# Editing a nanobody against ribosomal protein mL53

Our target is large ribosomal subunit protein mL53 from Fukomys damarensis: MAAAMARLGLRSIKEVRVQFCPFEKNVESTRTFLQAVSSEKVRSTNLNCTVIVDVRHDGSEPCVDVLFGDGHRLIMRSAHLTAQEMFVAFASHVQARSSAGNGEKSEAGTGR

Our starting binder is a nanobody: EVQLVESGGGLVQAGGSLRLSCVASGINIRNRLMAWYRQPPGNERDWVATIFGGSTKYADSVKGRFTVSRDNAKNTLYLQMNSLEPEDTATYYCWDFNSNIWGQGTLVTVSS

Predicted starting complex, target first:
């Protein structure tokens, strides 16, 4: 999973915001995702991508919010997802942006 | 195997200063999300400070008095505590988010 994220990278991403309460249940997938996205290898794929961590102690649910360069947002309520599900969703959205940008120059675009 | 070892606690008079250390092994602390927590006698563990990359955040009760920093070459996290008050009396713990590992703590007692 971390190796796959490093290969796909953060190229199409403007910002990753990771919010969680470290002592609450169901933060393990958030922990795993943050580990991957904050690694030096992954971060080096896009030095302009901002990774923001918001550690809270108010009991709120964990959340990962990915803002893409085209304005699209992927919001994952990570308490309800496994790390694998999060990586699959992430990779799918990254791939969609790469394919749209590299494979075809459409004026109308899908907006996805 | 990940280990965190806190040291530097002791008895200090109100208004004094103390520098806590957390030596890490089994991980490289560079750019990791790490934190200091404290547990006053008979009370729950309270958040003190967080460091992620170059970003630091502090609990309101210690803002302006405490400074978290790290020395990547020594693989050590620090908590500089100035203008200590009796209310700062607690066992101080170092915490690493990625591994979810805590140190054993170092006791700080602030006498009036």
């Amino acid at each position: 999973m971390a190796a796959a994220m490093a290969r796909l990278g953060l190229r199409s991403i403007k910002e990753v915001r990771v919010q969680f309460c470290p002592f609450e249940k169901n933060v393990e997938s958030t922990r795993t995702f943050l580990q991957a996205v904050s690694s030096e290898k992954v971060r080096s794929t896009n030095l302009n991508c901002t990774v923001i961590v918001d550690v809270r102690h108010d009991g709120s649910e964990p959340c990962v919010d990915v803002l893409f360069g085209d304005g699209h947002r992927l919001i994952m309520r990570s308490a309800h997802l496994t790390a694998q599900e999060m990586f699959v969703a992430f990779a799918s959205h990254v791939q969609a942006r790469s394919s749209a940008g590299n494979g075809e120059k459409s004026e109308a675009g899908t907006g996805r | 195997e990940v280990q965190l070892v806190e040291s530097g606690g002791g008895l200090v008079q109100a208004g004094g200063s103390l520098r806590l250390s957390c030596v890490a092994s089994g991980i490289n602390i560079r750019n990791r999300l790490m934190a200091w927590y404290r547990q006053p006698p008979g009370n729950e563990r309270d958040w003190v400070a967080t460091i992620f990359g170059g970003s630091t955040k502090y609990a309101d009760s210690v803002k302006g008095r405490f400074t978290v920093s790290r020395d990547n070459a020594k693989n050590t996290l620090y908590l500089q505590m100035n203008s200590l008050e009796p209310e700062d009396t607690a066992t101080y713990y170092c915490w690493d988010f990625n591994s979810n590992i805590w140190g054993q703590g170092t006791l700080v007692t602030v006498s009036s």

The site on the target combines strand residues (Phe20, Val51 to Val55), loop residues (Pro22, Phe23, His57) and helical residues (Arg31, Leu34, Gln35, Ser38, Glu40, Arg43). At the outset, the binder's Leu33 in CDR1 and Phe52 in CDR2 lie against the strands, Phe97 in CDR3 reaches both strand and helix, and framework aromatics meet the loops. Numbering is sequential along each chain, not by an antibody scheme.

Every structure and outcome here is a model's prediction, not an experimental result. At each step, we compare an edited binder with the running best.

## p.Asn31His, p.Leu33Gln and p.Phe97Met

We begin with p.Asn31His, p.Leu33Gln and p.Phe97Met, and the predicted effect is strongly unfavorable for binding. The variant has no reliable pose. Before the edits, the binder's Asn31 has no steady partner, its Leu33 rests on target Phe20, Val53 and Val55, and its Phe97 on target Phe20, Arg31 and Leu34. Disturbing that largely nonpolar packing is a plausible cause, but we cannot single out one edit. We keep the starting design.

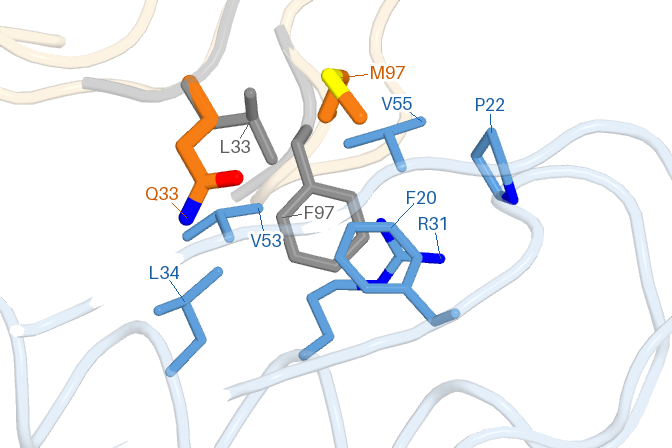
Binder edits p.Leu33Gln and p.Phe97Met, laid onto the earlier design's pose near target Phe20, Arg31 and Val53, with old side chains gray, new ones orange and target residues blue. Only one of the repeated predictions is pictured each time, with dashes for its possible hydrogen bonds; the text follows the consensus of the predictions, so the two can differ.

## p.Leu33Phe, p.Phe52Tyr and p.Phe97Met

For p.Leu33Phe, p.Phe52Tyr and p.Phe97Met together, predicted affinity declines steeply from the running best. Again, no dependable pose emerges. This set also alters the binder's Phe52, which lies on target Ser38, Val51 and Val53. All the new side chains can pack against nonpolar surfaces, so shape may be the difficulty. None is carried forward.

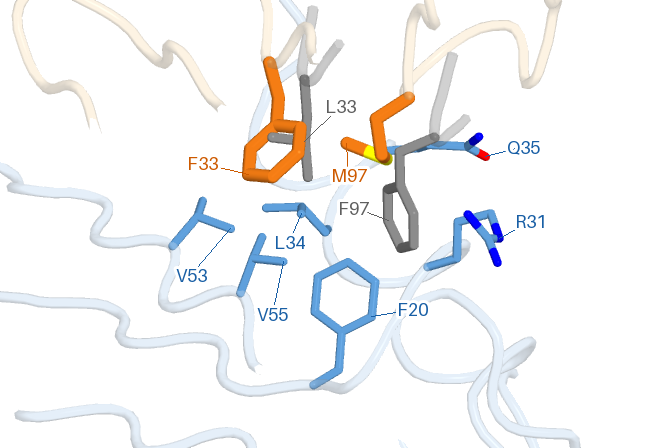
Binder edits p.Phe97Met and p.Leu33Phe near target Phe20, Leu34, Val53 and Val55.

## p.Asn31Asp and p.Phe52Tyr

Combining p.Asn31Asp and p.Phe52Tyr yields a binder predicted to grip the target about as firmly as the running best. The binder's Asp31, like the asparagine, finds no steady partner. Its Tyr52 keeps the old ring's contacts, reaches target Leu34 and hydrogen-bonds to target Ser38. The hydroxyl seems to be tolerated, but the extra bond brings no evident gain, and we stay with the start.

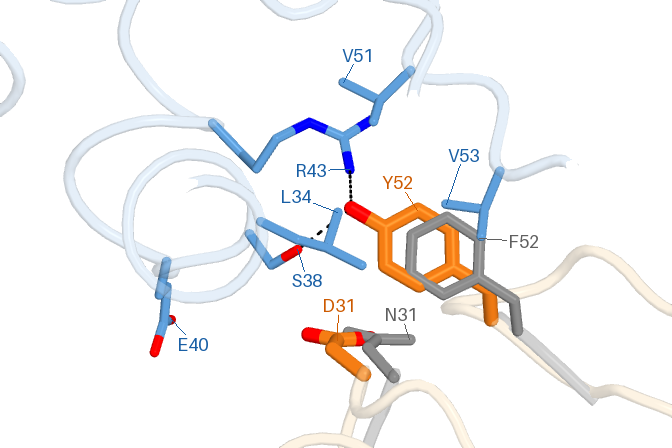
Binder edits p.Phe52Tyr and p.Asn31Asp near target Ser38, Glu40, Val51 and Val53.

## p.Leu33Phe

With p.Leu33Phe alone, binding is expected to decrease relative to the running best. The leucine's packing on target Phe20, Val53 and Val55 gives way to an uncertain pose. Both side chains are hydrophobic, so we infer that a broad, rigid ring fits this spot poorly. The leucine stays.

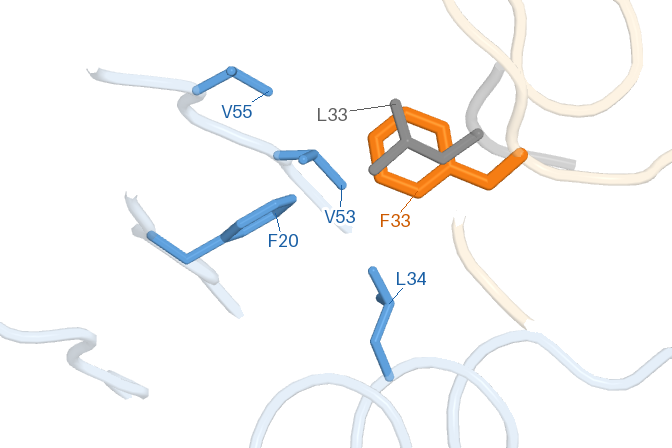
Binder edit p.Leu33Phe near target Phe20, Leu34, Val53 and Val55.

## p.Asn31Tyr, p.Phe97Leu and p.Asn100Glu

The predicted outcome of p.Asn31Tyr, p.Phe97Leu and p.Asn100Glu is an improvement in target engagement. The binder's Tyr31 now leans on target Glu40, and its Leu97 packs against target Pro22 and Val55, where the phenylalanine faced Phe20, Arg31 and Leu34.

Other changes look less helpful. Binder Glu100, replacing an asparagine that touched target Arg31, sits near the like charge of target Glu28, and binder Asn98 loses its packing on target Gln35. The credit belongs to the set, which becomes the running best.

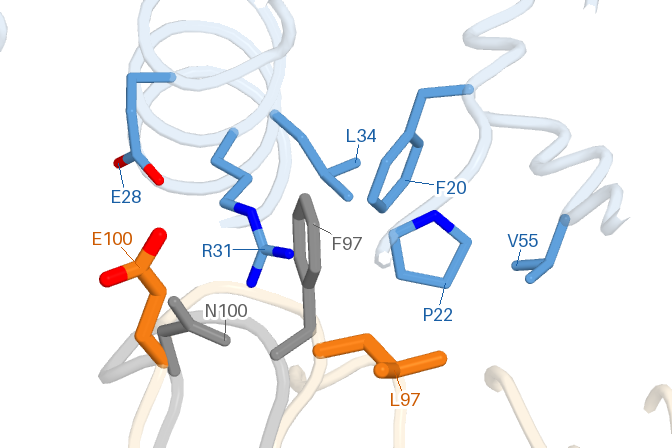
Binder edits p.Phe97Leu and p.Asn100Glu near target Pro22, Glu28, Arg31 and Val55.

## p.Tyr31Lys, p.Phe52Ser and p.Ser99Gly

Next come p.Tyr31Lys, p.Phe52Ser and p.Ser99Gly, with a predicted effect that is very unfavorable for binding. The model cannot place this variant reliably. The edits remove the binder's rings from target Glu40 and from the Val51 and Val53 patch. They also put a flexible glycine at binder position 99, whose backbone was hydrogen-bonded to target Arg31. Any of these could contribute, and we keep none.

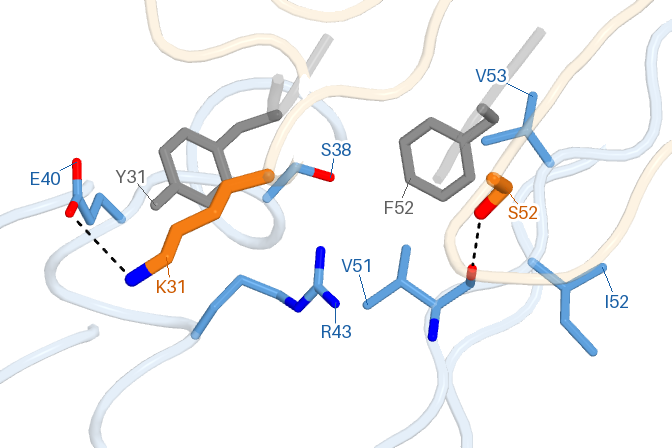
Binder edits p.Phe52Ser and p.Tyr31Lys near target Ser38, Glu40, Val51 and Val53.

## p.Tyr31Gln and p.Arg32Gln

For p.Tyr31Gln with p.Arg32Gln, predicted affinity shows no real departure from the running best. The binder's Gln31 still touches target Glu40, adding a hydrogen bond to its backbone and packing on target Ser39. Binder Arg30 gains a salt bridge to that same glutamate, while binder position 32 only grazes target Gln35, before and after. These polar contacts may simply offset the lost ring. The running best stands.

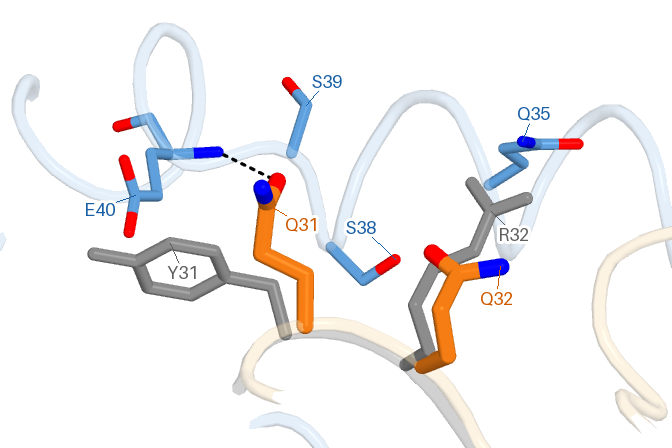
Binder edits p.Tyr31Gln and p.Arg32Gln near target Gln35, Ser39 and Glu40.

## p.Phe52Leu

The edit p.Phe52Leu yields a binder predicted to grip the target less firmly than the running best. Phenylalanine covers target Ser38, Val51 and Val53, whereas leucine just brushes the valines. The binder's Leu33 also slips off target Val55. Since tyrosine was tolerated here, the patch appears to need the reach and flat face of a ring. We keep Phe52.

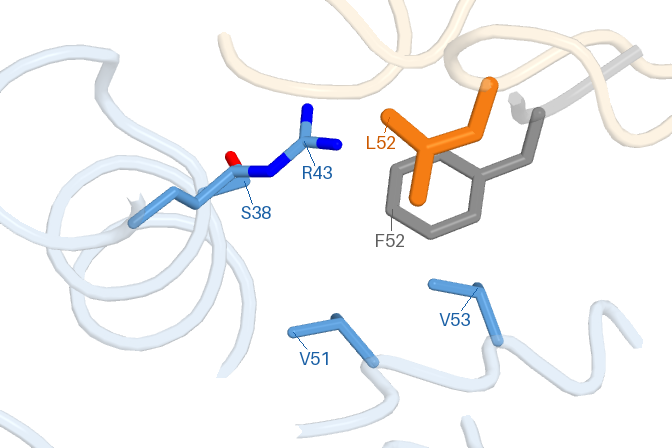
Binder edit p.Phe52Leu near target Ser38, Val51 and Val53.

## p.Leu33Gln

Once we introduce p.Leu33Gln by itself, binding is expected to fall sharply relative to the running best. The leucine sits among target Phe20, Leu34, Val53 and Val55, and with glutamine there is no trustworthy pose. Burying an amide among nonpolar side chains would cost its hydrogen bonds to water, which probably explains the drop. We discard the edit.

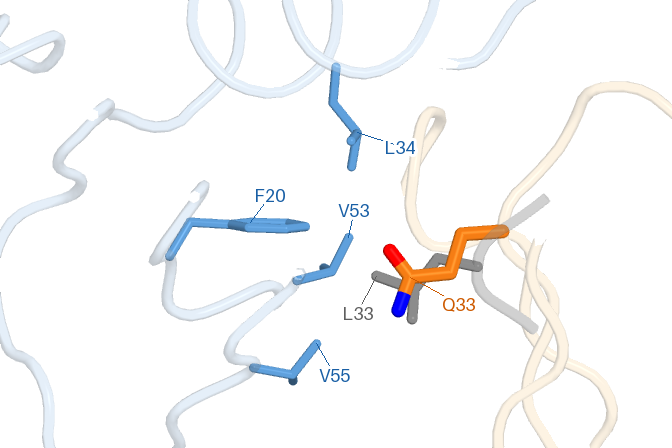
Binder edit p.Leu33Gln near target Phe20, Leu34, Val53 and Val55.

## p.Gly53Leu and p.Asn98Leu

For p.Gly53Leu with p.Asn98Leu, the predicted outcome is improved engagement of the target. The binder's Asn98 only skims the target helix, but Leu98 settles onto target Leu34 and Gln35. Binder Leu53 lightly touches target Arg43 and Val51, where glycine had no steady contact. Added nonpolar coverage is a likely reason, although we cannot divide the credit. Both edits join the running best.

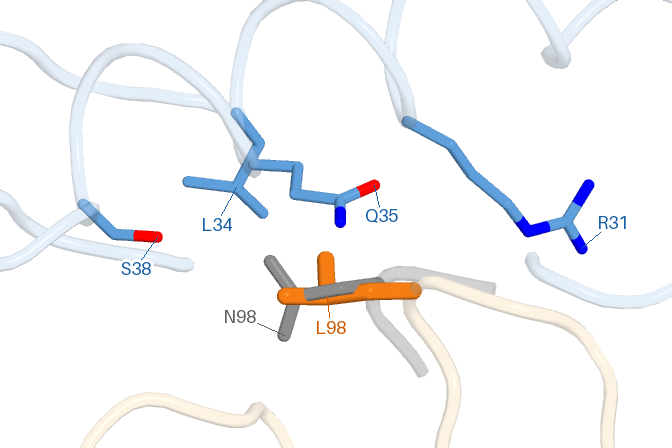
Binder edit p.Asn98Leu near target Arg31, Leu34, Gln35 and Ser38.

## p.Leu97Phe

Now p.Leu97Phe restores a starting residue, and the predicted effect is unfavorable for binding. The ring keeps the contact with target Pro22 and the backbone hydrogen bond to target Arg31. It adds packing on target Phe20, Arg31 and Leu34, but leaves Val55. The contacts alone do not explain the decline, though leucine's shape may fit better beside Val55. We retain Leu97.

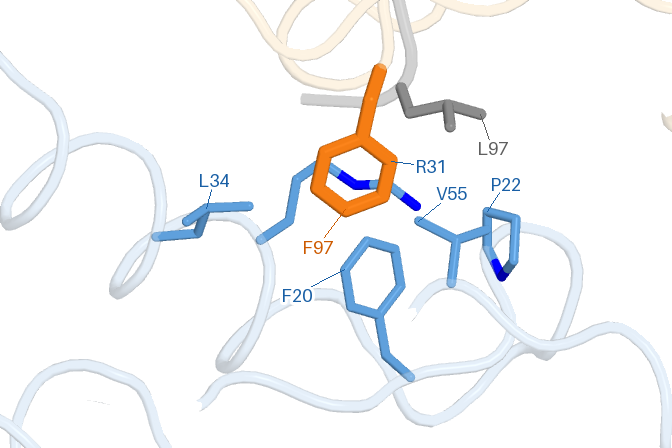
Binder edit p.Leu97Phe near target Phe20, Pro22, Arg31, Leu34 and Val55.

## p.Arg32Gly and p.Leu33Ser

With p.Arg32Gly and p.Leu33Ser, predicted affinity drops far below the running best. Binder position 32 loses its faint touch on target Gln35. The binder's Ser33 only grazes target Leu34 and Val53, giving up leucine's packing on Phe20, Val53 and Val55, although binder Leu97 now reaches target Phe20. An underfilled hydrophobic patch would fit this result, but glycine may also loosen the loop. Neither edit is kept.

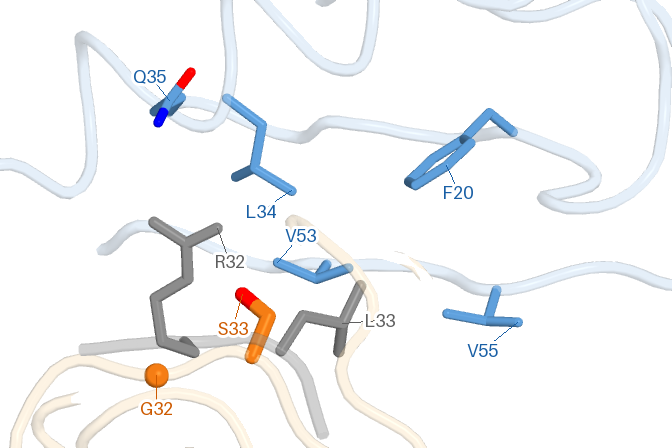
Binder edits p.Leu33Ser and p.Arg32Gly near target Phe20, Gln35, Val53 and Val55.

## p.Leu33Glu

The edit p.Leu33Glu yields a binder expected to hold the target far less firmly than the running best. No convincing pose remains. Leucine's partners, target Phe20, Val53 and Val55, offer nothing to balance a buried negative charge. Together with the glutamine and phenylalanine results, this suggests that the spot selects for both nonpolar character and shape. Leu33 stays.

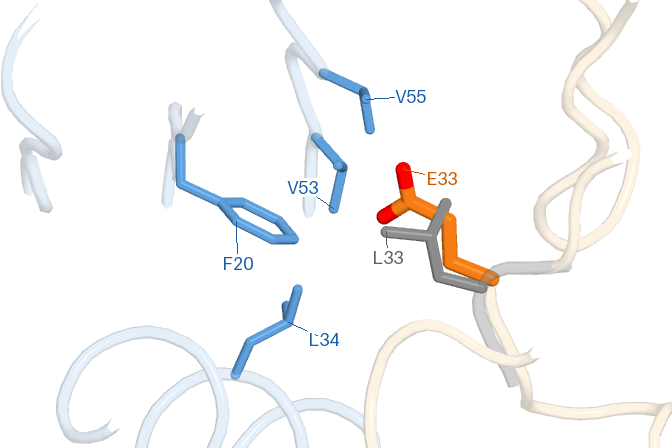
Binder edit p.Leu33Glu, laid onto the earlier design's pose near target Phe20, Leu34, Val53 and Val55.

## p.Leu53Tyr

With p.Leu53Tyr, binding is expected to stay roughly level with the running best. The binder trades light contact with target Arg43 and Val51 for a hydrogen bond to the backbone of target Ser38. Such a bond competes with water, so the exchange may be about even. We continue with leucine.

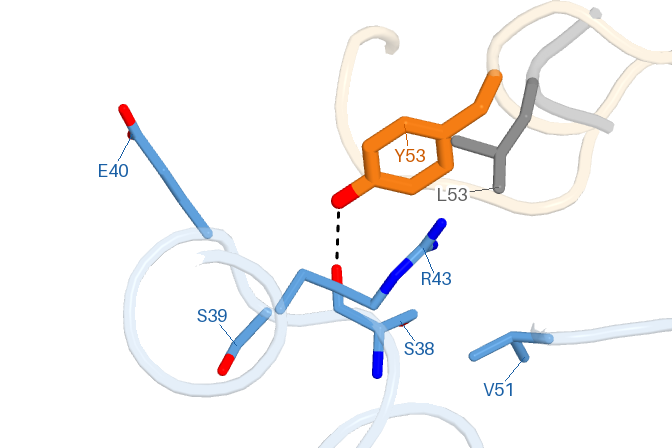
Binder edit p.Leu53Tyr near target Ser38, Arg43 and Val51.

## p.Tyr31Arg

The predicted outcome of p.Tyr31Arg is essentially no change in engagement. The binder's new arginine packs on target Glu40, as the tyrosine does, but it also approaches the positive charge of target Arg43. Any attraction to the glutamate may be cancelled by that repulsion. The edit is not adopted.

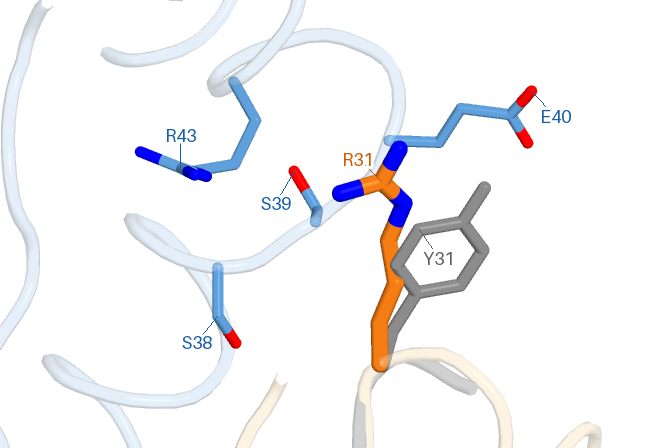
Binder edit p.Tyr31Arg near target Ser38, Glu40 and Arg43.

## p.Tyr31Leu

At the same position, p.Tyr31Leu is predicted to be about neutral for binding. Leucine gives up the ring's packing and only brushes target Ser38 and Glu40. Meanwhile, binder Arg30 forms a salt bridge with target Glu40, and binder Leu53 packs on target Arg43. These neighbors may make up the difference, and the running best is unchanged.

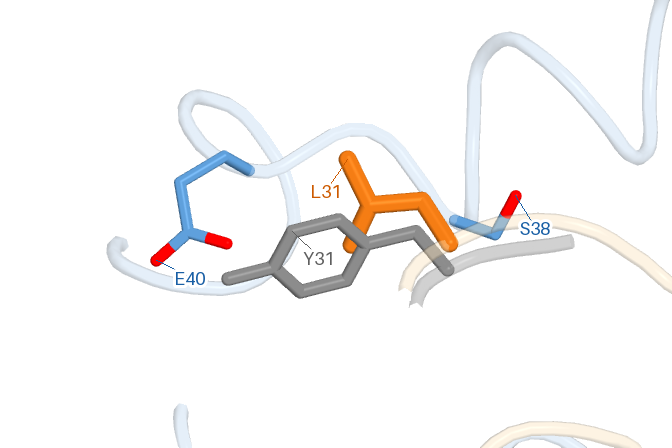
Binder edit p.Tyr31Leu near target Ser38 and Glu40.

## p.Tyr31Asn

For p.Tyr31Asn, a return to the starting residue, predicted affinity improves on the running best. The binder's Asn31 hydrogen-bonds to target Glu40, where tyrosine only packed. Again, binder Arg30 bridges to target Glu40 and binder Leu53 packs on target Arg43.

Leucine brought those same neighboring contacts without a gain, so the asparagine's own bond may be the difference. Glutamine's bond to the Glu40 backbone came with no gain either, suggesting that geometry matters. We carry Asn31 forward.

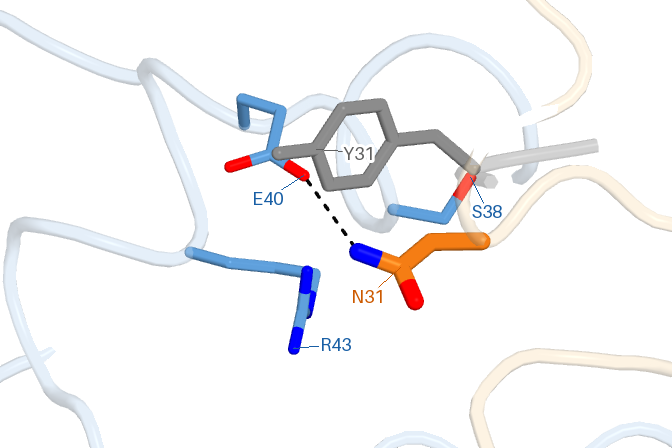
Binder edit p.Tyr31Asn near target Ser38, Glu40 and Arg43.

## p.Asn31Tyr, p.Thr56Ile and p.Leu97Phe

Together, p.Asn31Tyr, p.Thr56Ile and p.Leu97Phe yield a binder predicted to grip much less firmly than the running best. Target Glu40 loses its hydrogen bond from binder position 31 and its salt bridge with binder Arg30. Binder Phe97 again trades target Val55 for Phe20, Arg31 and Leu34. Tyr31 and Phe97 each fared worse in single-edit comparisons, so their costs may add. Binder position 56 has no steady contact either way, and its share is unknown. We keep none of these.

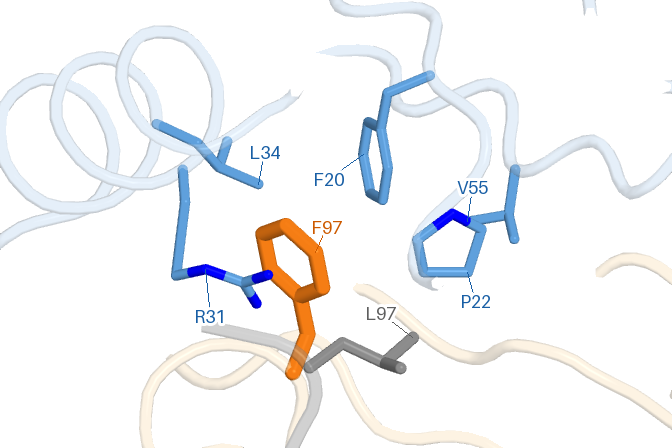
Binder edit p.Leu97Phe near target Phe20, Pro22, Arg31 and Val55.

## p.Thr50Ile and p.Glu100Trp

With p.Thr50Ile and p.Glu100Trp, binding is expected to increase relative to the running best. In CDR2, the binder's Ile50 packs on target Val55, which threonine scarcely reached. In CDR3, binder Glu100 had a salt bridge with target Arg31 but sat close to target Glu28. Tryptophan gives up the bridge, removes the like-charge pairing and spreads over target Pro22, Phe23 and Arg31.

Nearby, binder Arg45 gains contact with target Phe23, and binder Trp95 leaves target Pro22. Broader packing and relief of repulsion could both help, and neither edit is tested alone. We keep the pair.

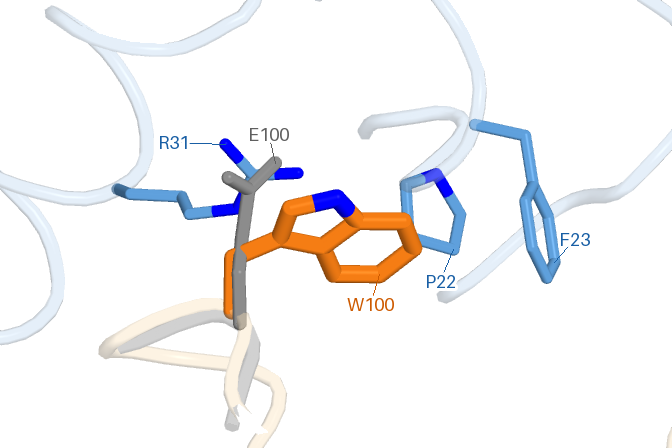
Binder edit p.Glu100Trp near target Pro22, Phe23 and Arg31.

## The resulting design

That variant is our best overall: EVQLVESGGGLVQAGGSLRLSCVASGINIRNRLMAWYRQPPGNERDWVAIIFLGSTKYADSVKGRFTVSRDNAKNTLYLQMNSLEPEDTATYYCWDLLSWIWGQGTLVTVSS

It differs from the start by p.Thr50Ile, p.Gly53Leu, p.Phe97Leu, p.Asn98Leu and p.Asn100Trp. It is predicted to bind far better than the starting nanobody, and the model is confident of its interface.

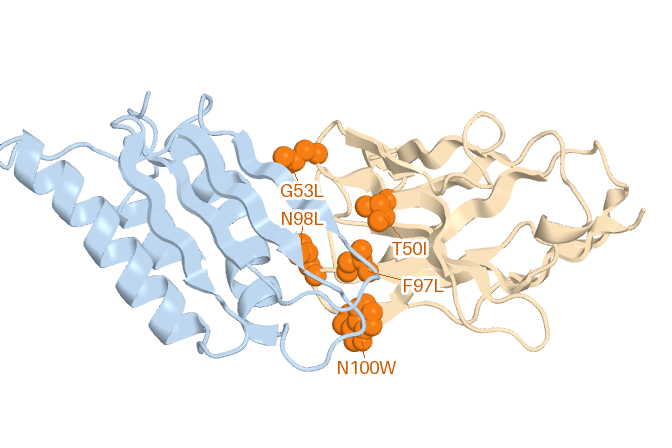
The whole final complex, with the target pale blue, the binder pale orange and side chains that differ from the start shown as orange spheres.

## What this target wants from a binder

The predictions favor a well-fitted hydrophobic center. That means leucine at binder position 33 against target Phe20, Val53 and Val55, an aromatic ring at 52 over target Val51 and Val53, and leucine at 97 against target Pro22 and Val55.

Around that center, they favor more nonpolar coverage, with the caution that these residues arrived in pairs. Binder Ile50 meets target Val55, Leu53 meets target Arg43 and Val51, Leu98 meets target Leu34 and Gln35, and Trp100 covers target Pro22, Phe23 and Arg31. The binder's Tyr37, Arg45, Trp47 and Trp95 contact the target's loops at Phe23 or His57, though they are never varied.

At the polar edge, binder position 31 tolerates several side chains, but the predictions prefer an asparagine that hydrogen-bonds to target Glu40. They argue against polar, charged or aromatic replacements for binder Leu33, against shrinking the ring at 52, and against phenylalanine at 97. An added contact does not guarantee a predicted gain, and the side chains favored here seem to be those that match the local surface in both shape and chemistry.